Interviewer: The target is the glycine cleavage system protein GcvH from Christensenella: MNAPENLRYTQTHEWIAFTQDGKAKIGITDYAQQVLGDVVYVSLPHSGEEYKKGDIFADVESVKTEAEIYMPMDGKILTANMALVEQPQRVNEDAYGSWLVEVRGLKDEGLLGAAEYEKFVEALSTNG

The starting nanobody, numbered sequentially along its chain, is: EVQLVESGGGLVQAGGSLRLSCVASGIIIGRKRYAWYRQPPGNERDWVATILSTSTSYADSVKGRFTVSRDNAKNTLYLQMNSLEPEDTATYYCWDARRNIWGQGTLVTVSS

Co-folded model of the target and the binder:
């Protein structure tokens, strides 16, 4: 529920942590893992794969459903977090520590800050 | 037992074509993420192509020459390789992303 202020977010529930030298890490938000339920599989790309904005680059399966994970902008995969393939429940245990991939080519443009993302999420659930 | 078995490799002249197959057993390949990688002699394994759901992607070095596809009725992935170059010489592997499983590989040698 409390989105970290140092991250950026998408309306499809990805978080982005910008690091040095044009690199960034991407994962799914705590809201997304709560909606998914118990995660049982994570399917990740290998280094060197390239994706355009809006492409599906990863999949997460839970006991309830499957979610496709979207690239927030054009980028190249530098590293995939293969520990999540072995222990997918880490996504539930620590969504903001469970990065899926590290990528190059992302810029902090057109992304939501924490307050904007929390407002967006609240609007999804408060129609009642 | 889950297995991926590549075949179709061999010796081919530069400019030629080959079609590689990866037959899956113990699993259904469906629409899930599969990739082709290659390992040139004495080098590390390099990404070649990925197929996921309705989309495909390719390394720059093979774009326009290689095509990845699948035939779910045969539980098989394919890599069509056209306009082969000596630099394409490598052992080719298919990869199941969900289970992190590799095939044993099939050798492609492109002679100049």
């Amino acid at each position: 529920m409390n989105a970290p202020e140092n991250l950026r977010y998408t309306q499809t529930h990805e978080w982005i942590a910008f690091t040095q030298d044009g690199k960034a890490k991407i994962g799914i938000t705590d809201y997304a893992q709560q909606v998914l339920g118990d995660v049982v599989y994570v399917s990740l790309p290998h280094s060197g794969e390239e994706y355009k904005k809006g492409d599906i680059f990863a999949d997460v399966e839970s006991v309830k459903t499957e979610a496709e994970i979207y690239m927030p902008m054009d980028g190249k995969i530098l590293t995939a977090n293969m520990a999540l393939v072995e222990q997918p429940q880490r996504v539930n245990e620590d969504a903001y520590g469970s990065w899926l991939v590290e990528v190059r080519g992302l810029k902090d443009e057109g992304l939501l800050g924490a307050a904007e993302y929390e407002k967006f999420v609240e609007a999804l659930s408060t129609n009642g | 037992e889950v297995q991926l078995v590549e075949s179709g490799g061999g010796l081919v002249q530069a400019g030629g074509s080959l079609r590689l197959s990866c037959v899956a057993s113990g699993i259904i390949i469906g629409r899930k993420r599969y990739a082709w990688y290659r390992q040139p002699p004495g080098n590390e394994r390099d990404w070649v192509a990925t197929i996921l759901s309705t989309s495909t992607s390719y390394a720059d070095s093979v774009k326009g020459r290689f095509t990845v596809s699948r035939d779910n009725a045969k539980n098989t992935l394919y890599l069509q390789m056209n306009s082969l170059e000596p630099e394409d010489t490598a052992t080719y592997y298919c990869w199941d992303a969900r289970r992190n499983i590799w095939g044993q590989g099939t050798l492609v040698t492109v002679s100049s």

Designer: The structures and binding effects here are plausible, but all are predicted rather than measured.

Interviewer: What does Ser55Val do in the binder's CDR2?

Designer: Ser55 has no lasting contact with the target. With valine, computed binding goes up, and this becomes the parent. Val55 rests against target Tyr51 and Asp55, probably adding useful buried surface.

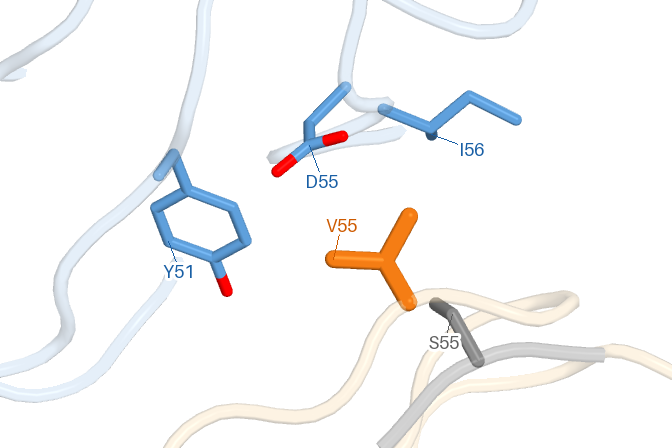
Ser55Val near target Tyr51, Asp55 and Ile56, with the old side chain gray, the new orange and the target blue. Each close-up shows one of several predicted models, with close polar atoms joined by dashes; some don't hold up in repeat predictions, and the text doesn't count them.

Interviewer: And Ser57Tyr, in the same loop?

Designer: Ser57 touches target Glu49 and hydrogen-bonds to the Glu50 backbone. The variant comes out level in the prediction, so the parent stays. The pose shifts, and tyrosine reaches target Tyr51, Asp55 and the Ile56 backbone. Binder Thr50 and Leu52 lose some packing, so gains and losses may cancel.

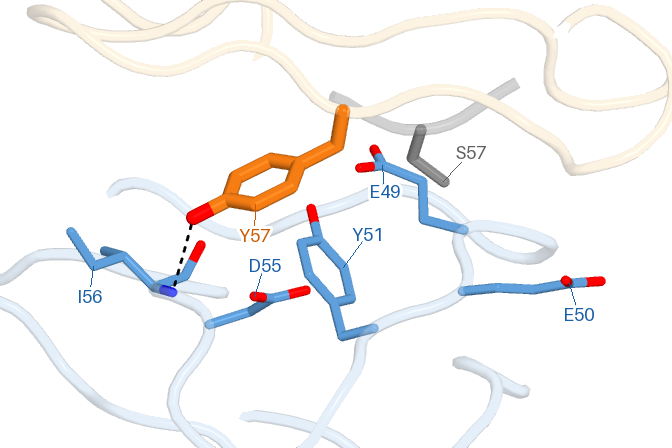
Ser57Tyr with target Glu49, Glu50, Tyr51, Asp55 and Ile56.

Interviewer: What about Thr50His?

Designer: Thr50, also in CDR2, lies against target Glu49 and hydrogen-bonds to it. Computed binding goes down sharply, and no reliable pose emerges. The ring may be too bulky here.

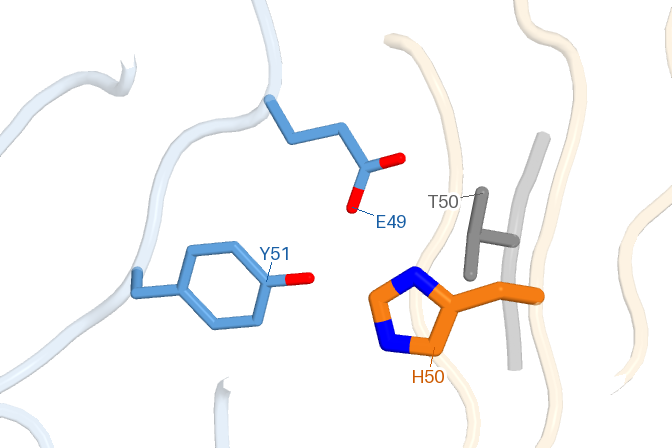
Thr50His beside target Glu49 and Tyr51.

Interviewer: Suppose Leu52Val, Ser53Tyr and Ser57Glu come together?

Designer: In CDR2, Leu52 meets target Ile56 and Phe57, Ser53 grazes Ile56, and Ser57 meets Glu49 and Glu50. The variant is far inferior by the score, with no dependable pose. Glu57 could repel those glutamates, but no edit can be singled out.

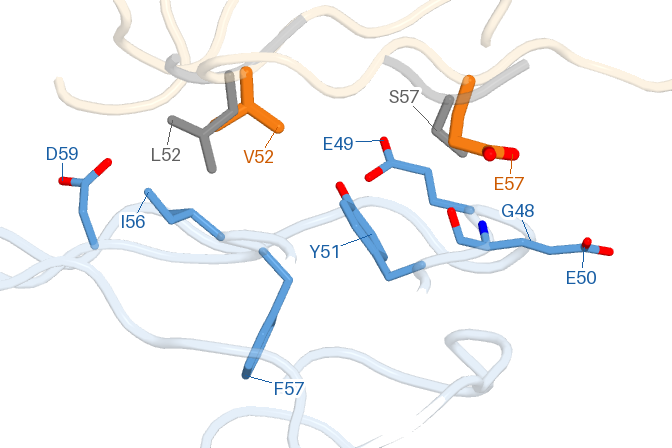
Ser57Glu and Leu52Val with target Glu49, Glu50, Ile56 and Phe57.

Interviewer: How does Arg98His fare in CDR3?

Designer: Arg98 leans on target Tyr41 and forms a salt bridge with Glu61. Histidine comes out behind in the prediction. It touches both residues, but a hydrogen bond replaces the salt bridge, suggesting that the charge matters.

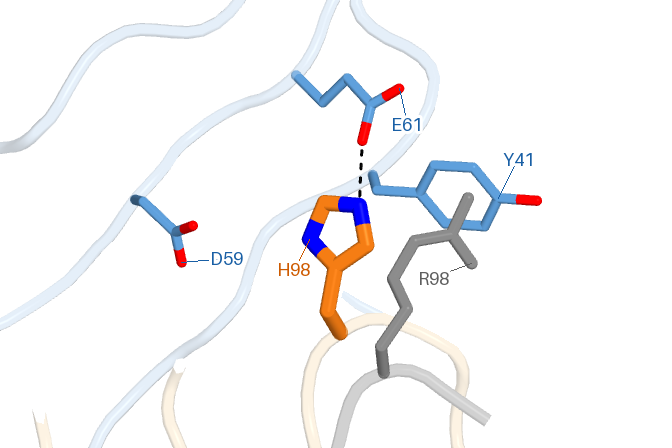
Arg98His with target Tyr41, Asp59 and Glu61.

Interviewer: And next door, Ala97Tyr?

Designer: Ala97 hydrogen-bonds to target Tyr41 through its backbone. Computed binding goes down. Tyrosine keeps that bond and adds packing and a hydrogen bond with target His46, so the contacts don't explain the loss.

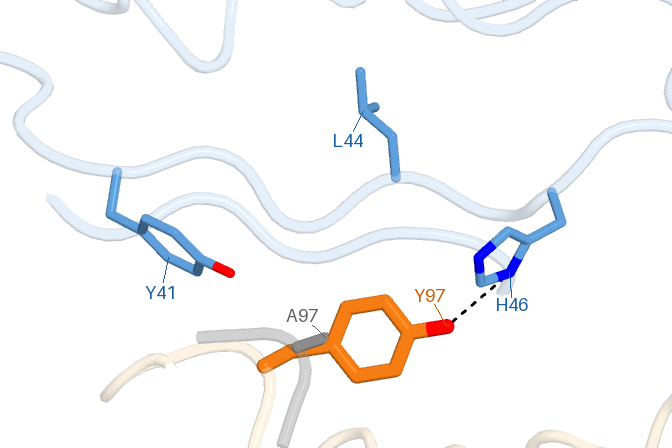
Ala97Tyr with target Tyr41, Leu44 and His46.

Interviewer: What happens with Arg33Leu, Leu52Phe and Ser57Thr?

Designer: Arg33, in CDR1, forms a salt bridge with target Glu49, lies against Leu44 and Pro45, and hydrogen-bonds to Ser43, Tyr51 and the backbones of Leu44 and Phe57. Binder Leu52 touches target Ile56 and Phe57, and binder Ser57 touches Glu49 and Glu50. The trio comes out far behind in the prediction, without a settled pose. Losing arginine's network is a plausible cause, though this trial cannot isolate it.

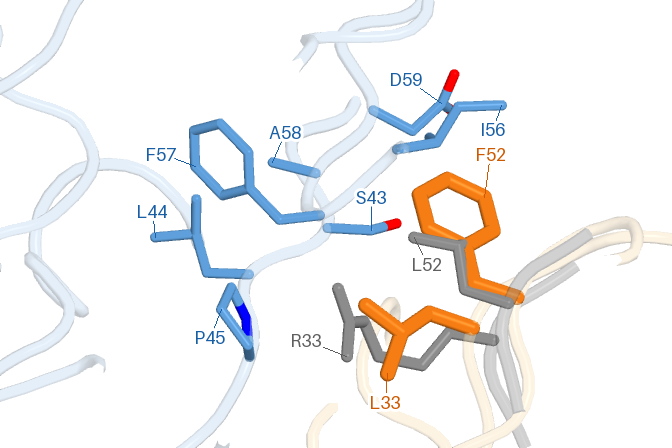
Arg33Leu and Leu52Phe with target Ser43, Leu44, Pro45, Ile56 and Phe57.

Interviewer: Then what of Arg33Glu alone?

Designer: It replaces that same network's arginine with an acid. Computed binding goes down steeply, and the pose is uncertain. Glutamate cannot donate those hydrogen bonds and would probably repel target Glu49.

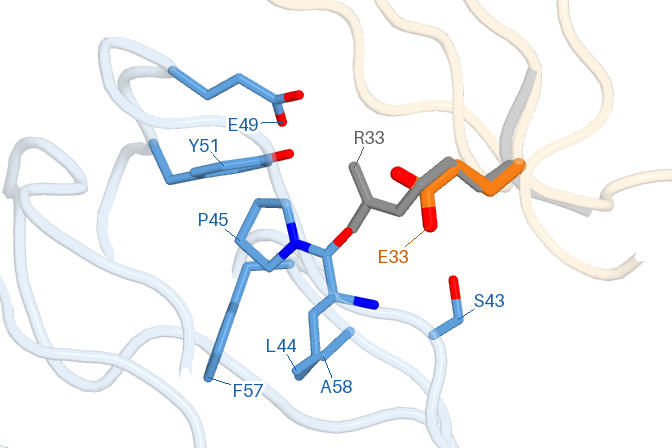
Arg33Glu, laid onto the earlier pose, with target Ser43, Glu49 and Tyr51.

Interviewer: How about Arg33Gln, Thr50Lys and Val55Arg?

Designer: Binder Arg33 and Thr50 both hold target Glu49, while Val55 covers Tyr51 and Asp55. By the score, this is greatly inferior, and it finds no convincing placement. Positive charges added elsewhere apparently don't rescue it, though the edits' effects are entangled.

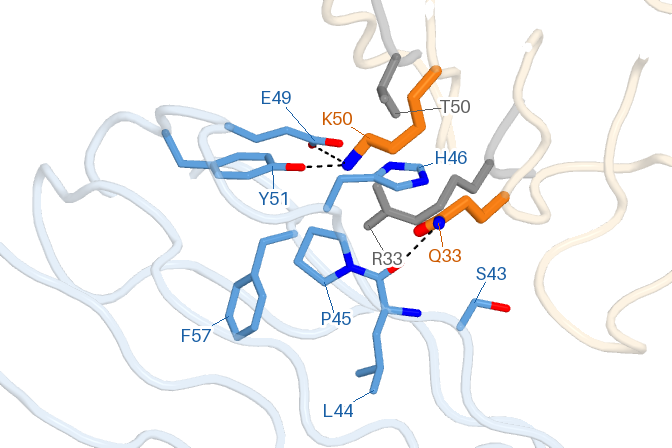
Arg33Gln and Thr50Lys with target Ser43, Glu49 and Tyr51.

Interviewer: What does Arg98Asn do?

Designer: It removes the arginine that meets target Tyr41 and Glu61. The variant comes out far behind in the prediction. Asparagine hydrogen-bonds to target Asp59 instead, and binder Arg99 takes up contact with Tyr41. Shorter and neutral, asparagine seems unable to serve Glu61 even as histidine does.

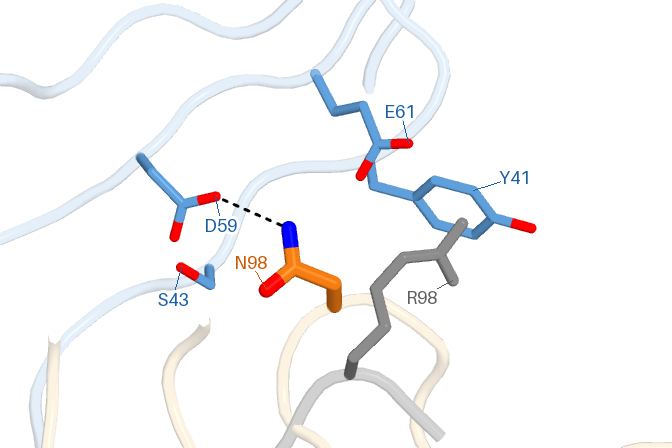
Arg98Asn with target Tyr41, Asp59 and Glu61.

Interviewer: And Arg33Val?

Designer: Arg33 links target Ser43, Glu49, Tyr51 and the nearby backbone. With valine, computed binding goes down heavily, leaving no trustworthy pose. A short hydrocarbon presumably leaves those polar groups without a partner.

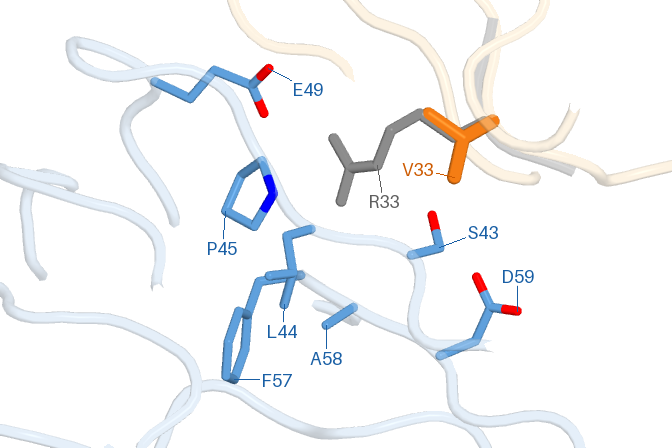
Arg33Val, laid onto the earlier pose, with target Ser43, Leu44 and Glu49.

Interviewer: Where does Ala97Asp land?

Designer: Ala97 offers only its backbone bond to target Tyr41. Aspartate is far superior by the score and joins Val55 in the new parent. It keeps that bond and adds hydrogen bonds to target Tyr41 and Ser43. A short acceptor seems to suit these hydroxyls, whereas tyrosine reaches toward His46 instead.

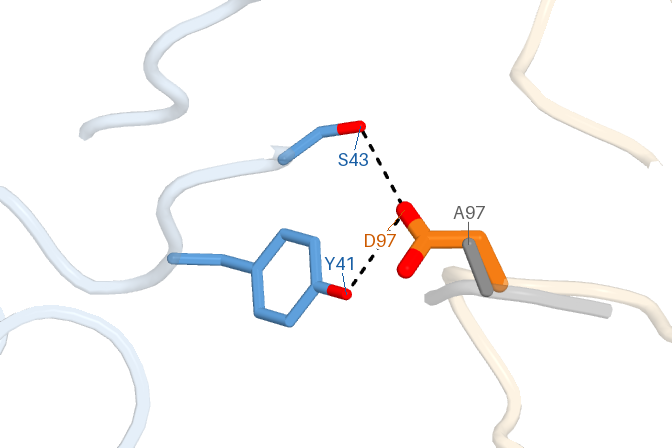
Ala97Asp with target Tyr41 and Ser43.

Interviewer: What about Arg33Lys, Ser57Asp and Arg98Leu?

Designer: Binder Arg33 pairs with target Glu49, Ser57 sits by Glu49 and Glu50, and Arg98 meets Tyr41 and Glu61. Computed binding goes down a long way, with no firm pose. Both salt bridges are put at risk and an acid arrives among acids, so any of the three could contribute.

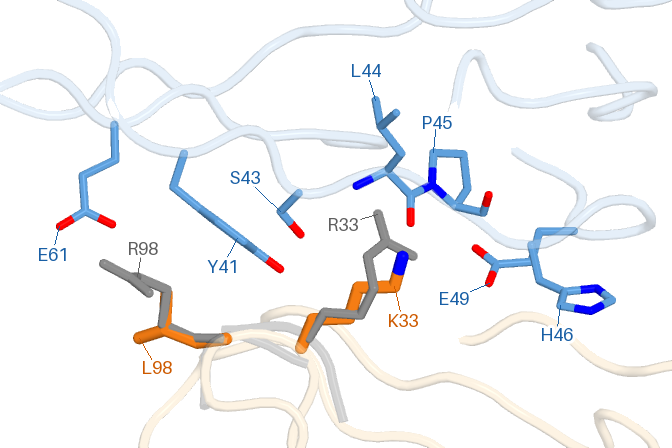
Arg33Lys and Arg98Leu, laid onto the earlier pose, with target Tyr41, Glu49 and Glu61.

Interviewer: And Gly30Asn with Leu52Phe and Ser57Thr?

Designer: Gly30, in CDR1, has no stable target contact. Binder Leu52 touches target Ile56 and Phe57, and binder Ser57 touches Glu49 and Glu50. This comes out ahead in the prediction, and all three edits enter the parent. Phe52 extends its packing to target Ala58 and Asp59, Thr57 hydrogen-bonds to Glu49 and touches Tyr51, and Asn30 still has no regular partner. Credit cannot be divided, but the earlier loss with these CDR2 edits now points toward Arg33Leu.

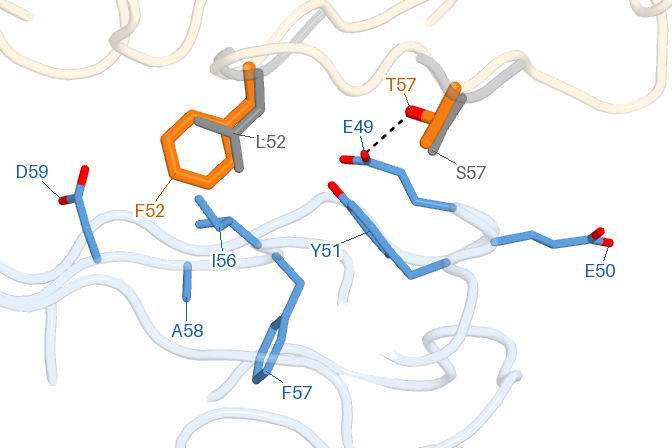
Leu52Phe and Ser57Thr with target Glu49, Tyr51, Ile56, Phe57, Ala58 and Asp59.

Interviewer: How does Thr50Asn compare?

Designer: Thr50 supplies packing and a hydrogen bond to target Glu49. Asparagine is inferior by the score. It keeps both contacts, but binder Trp47 loses touch with target Gly48. As with histidine, shape may be the difficulty.

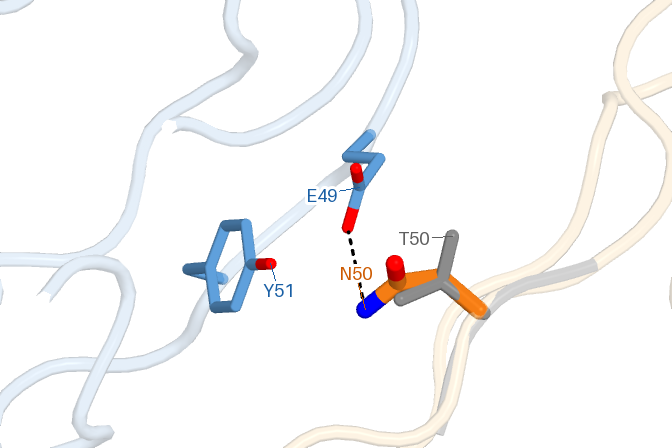
Thr50Asn beside target Glu49 and Tyr51.

Interviewer: What does Arg33Lys do by itself?

Designer: Arg33 holds target Ser43, Leu44, Pro45, Glu49, Tyr51 and Phe57. Computed binding goes down markedly. Lysine retains hydrogen bonds to Ser43 and the Leu44 backbone but loses the rest, including the salt bridge. Charge alone appears insufficient, probably because arginine's broad guanidinium group serves more partners at once.

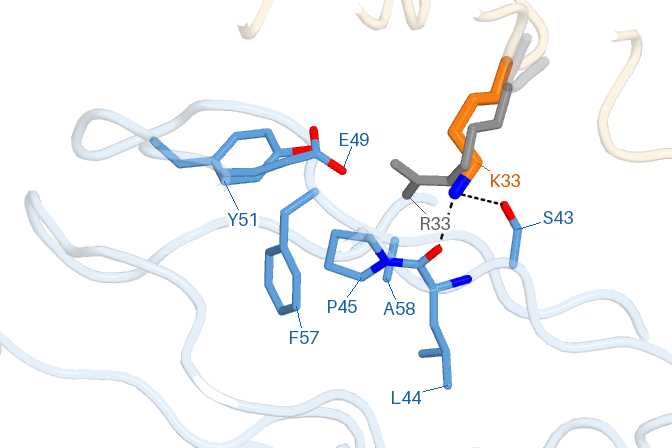
Arg33Lys with target Ser43, Leu44, Glu49, Tyr51 and Phe57.

Interviewer: And Phe52Tyr?

Designer: Phe52 lies along target Ile56 through Asp59. Computed binding is essentially unchanged, and the parent stays. Tyrosine adds hydrogen bonds to Asp59 and the backbone of Ala58 and Asp59, perhaps merely replacing bonds those groups make with water.

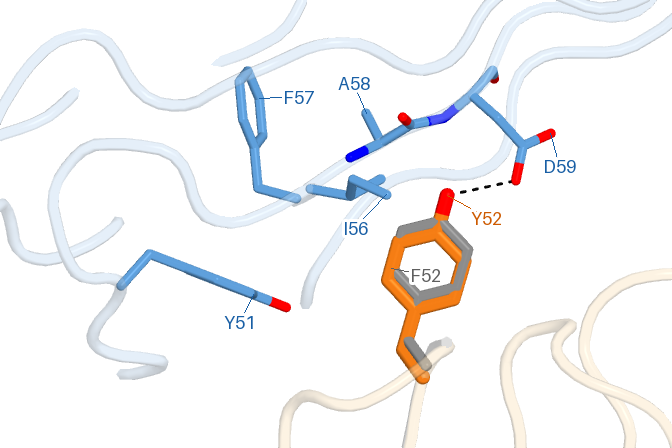
Phe52Tyr with target Ile56, Phe57, Ala58 and Asp59.

Interviewer: What comes of Lys32Arg, Thr50Asp and Phe52Arg?

Designer: Lys32, in CDR1, forms salt bridges with target Asp59 and Glu66. Thr50 bonds to Glu49, and Phe52 covers Ile56 through Asp59. The combination comes out far behind in the prediction. Arg32 pairs with target Glu61 and Glu66, but Asp50 puts a negative charge beside Glu49. Arg52 reaches target Asp59, Ser43 and Leu44, while binder Arg33 loses its Ser43 bond and Glu49 salt bridge. Repulsion and competition with Arg33 are both possible causes.

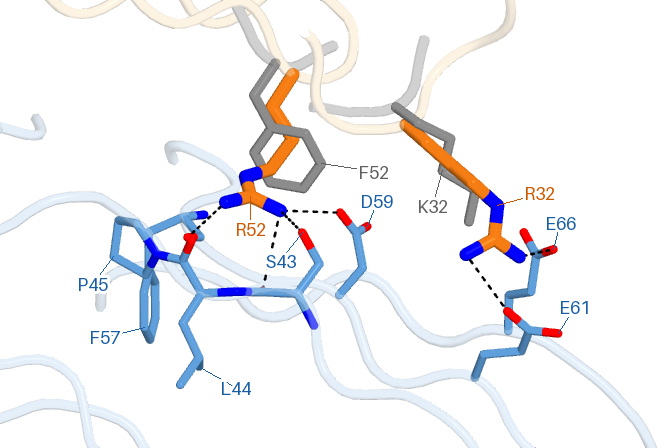
Phe52Arg and Lys32Arg with target Ser43, Leu44, Asp59, Glu61 and Glu66.

Interviewer: What about Phe52Leu?

Designer: Phe52 spans target Ile56 through Asp59. The variant is about equal by the score, so phenylalanine stays. Leucine touches only Ile56 and Phe57, which seems to be enough. That suggests the earlier three-edit gain owes more to Thr57 or Asn30.

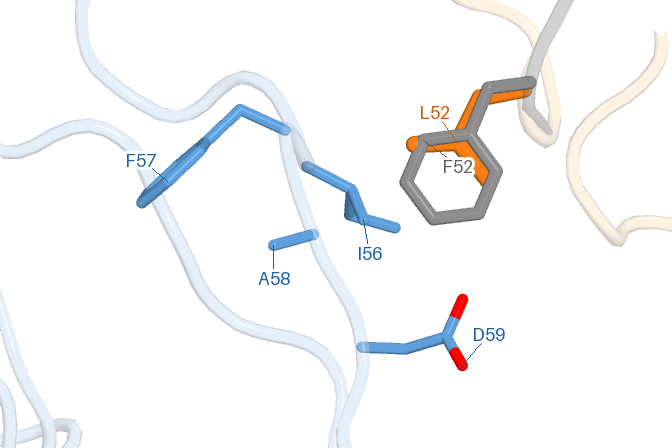
Phe52Leu with target Ile56, Phe57, Ala58 and Asp59.

Interviewer: Which design is best overall?

Designer: The one carrying Gly30Asn, Leu52Phe, Ser55Val, Ser57Thr and Ala97Asp comes out far ahead of the start in the prediction, with a confidently modelled interface: EVQLVESGGGLVQAGGSLRLSCVASGIIINRKRYAWYRQPPGNERDWVATIFSTVTTYADSVKGRFTVSRDNAKNTLYLQMNSLEPEDTATYYCWDDRRNIWGQGTLVTVSS

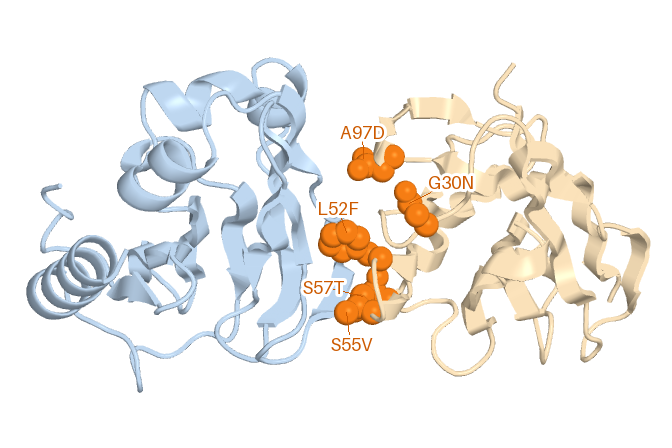
The final complex, with the target pale blue, the binder pale orange and the changed side chains as orange spheres.

Interviewer: What does this target want from a binder?

Designer: The predictions favor arginine at binder position 33, tying together target Ser43, Glu49, Tyr51 and the backbone, and at 98, facing Tyr41 and Glu61. They favor aspartate at 97 for the target's hydroxyls, and compact threonine at 50 beside Glu49. Valine suits 55, and threonine at 57 is compatible with the best result. Position 52 accepts leucine, phenylalanine or tyrosine against target Ile56 and Phe57. Binder Lys32 pairs with target Asp59 and Glu66, and framework Tyr37 and Trp47 cover His46, though none of these is varied alone.

The predictions argue against replacing either arginine, even with lysine at 33, and against bulky rings at 50 or 97. Less certainly, they disfavor acids near target Glu49 and Glu50, and side chains that intrude on binder Arg33's partners.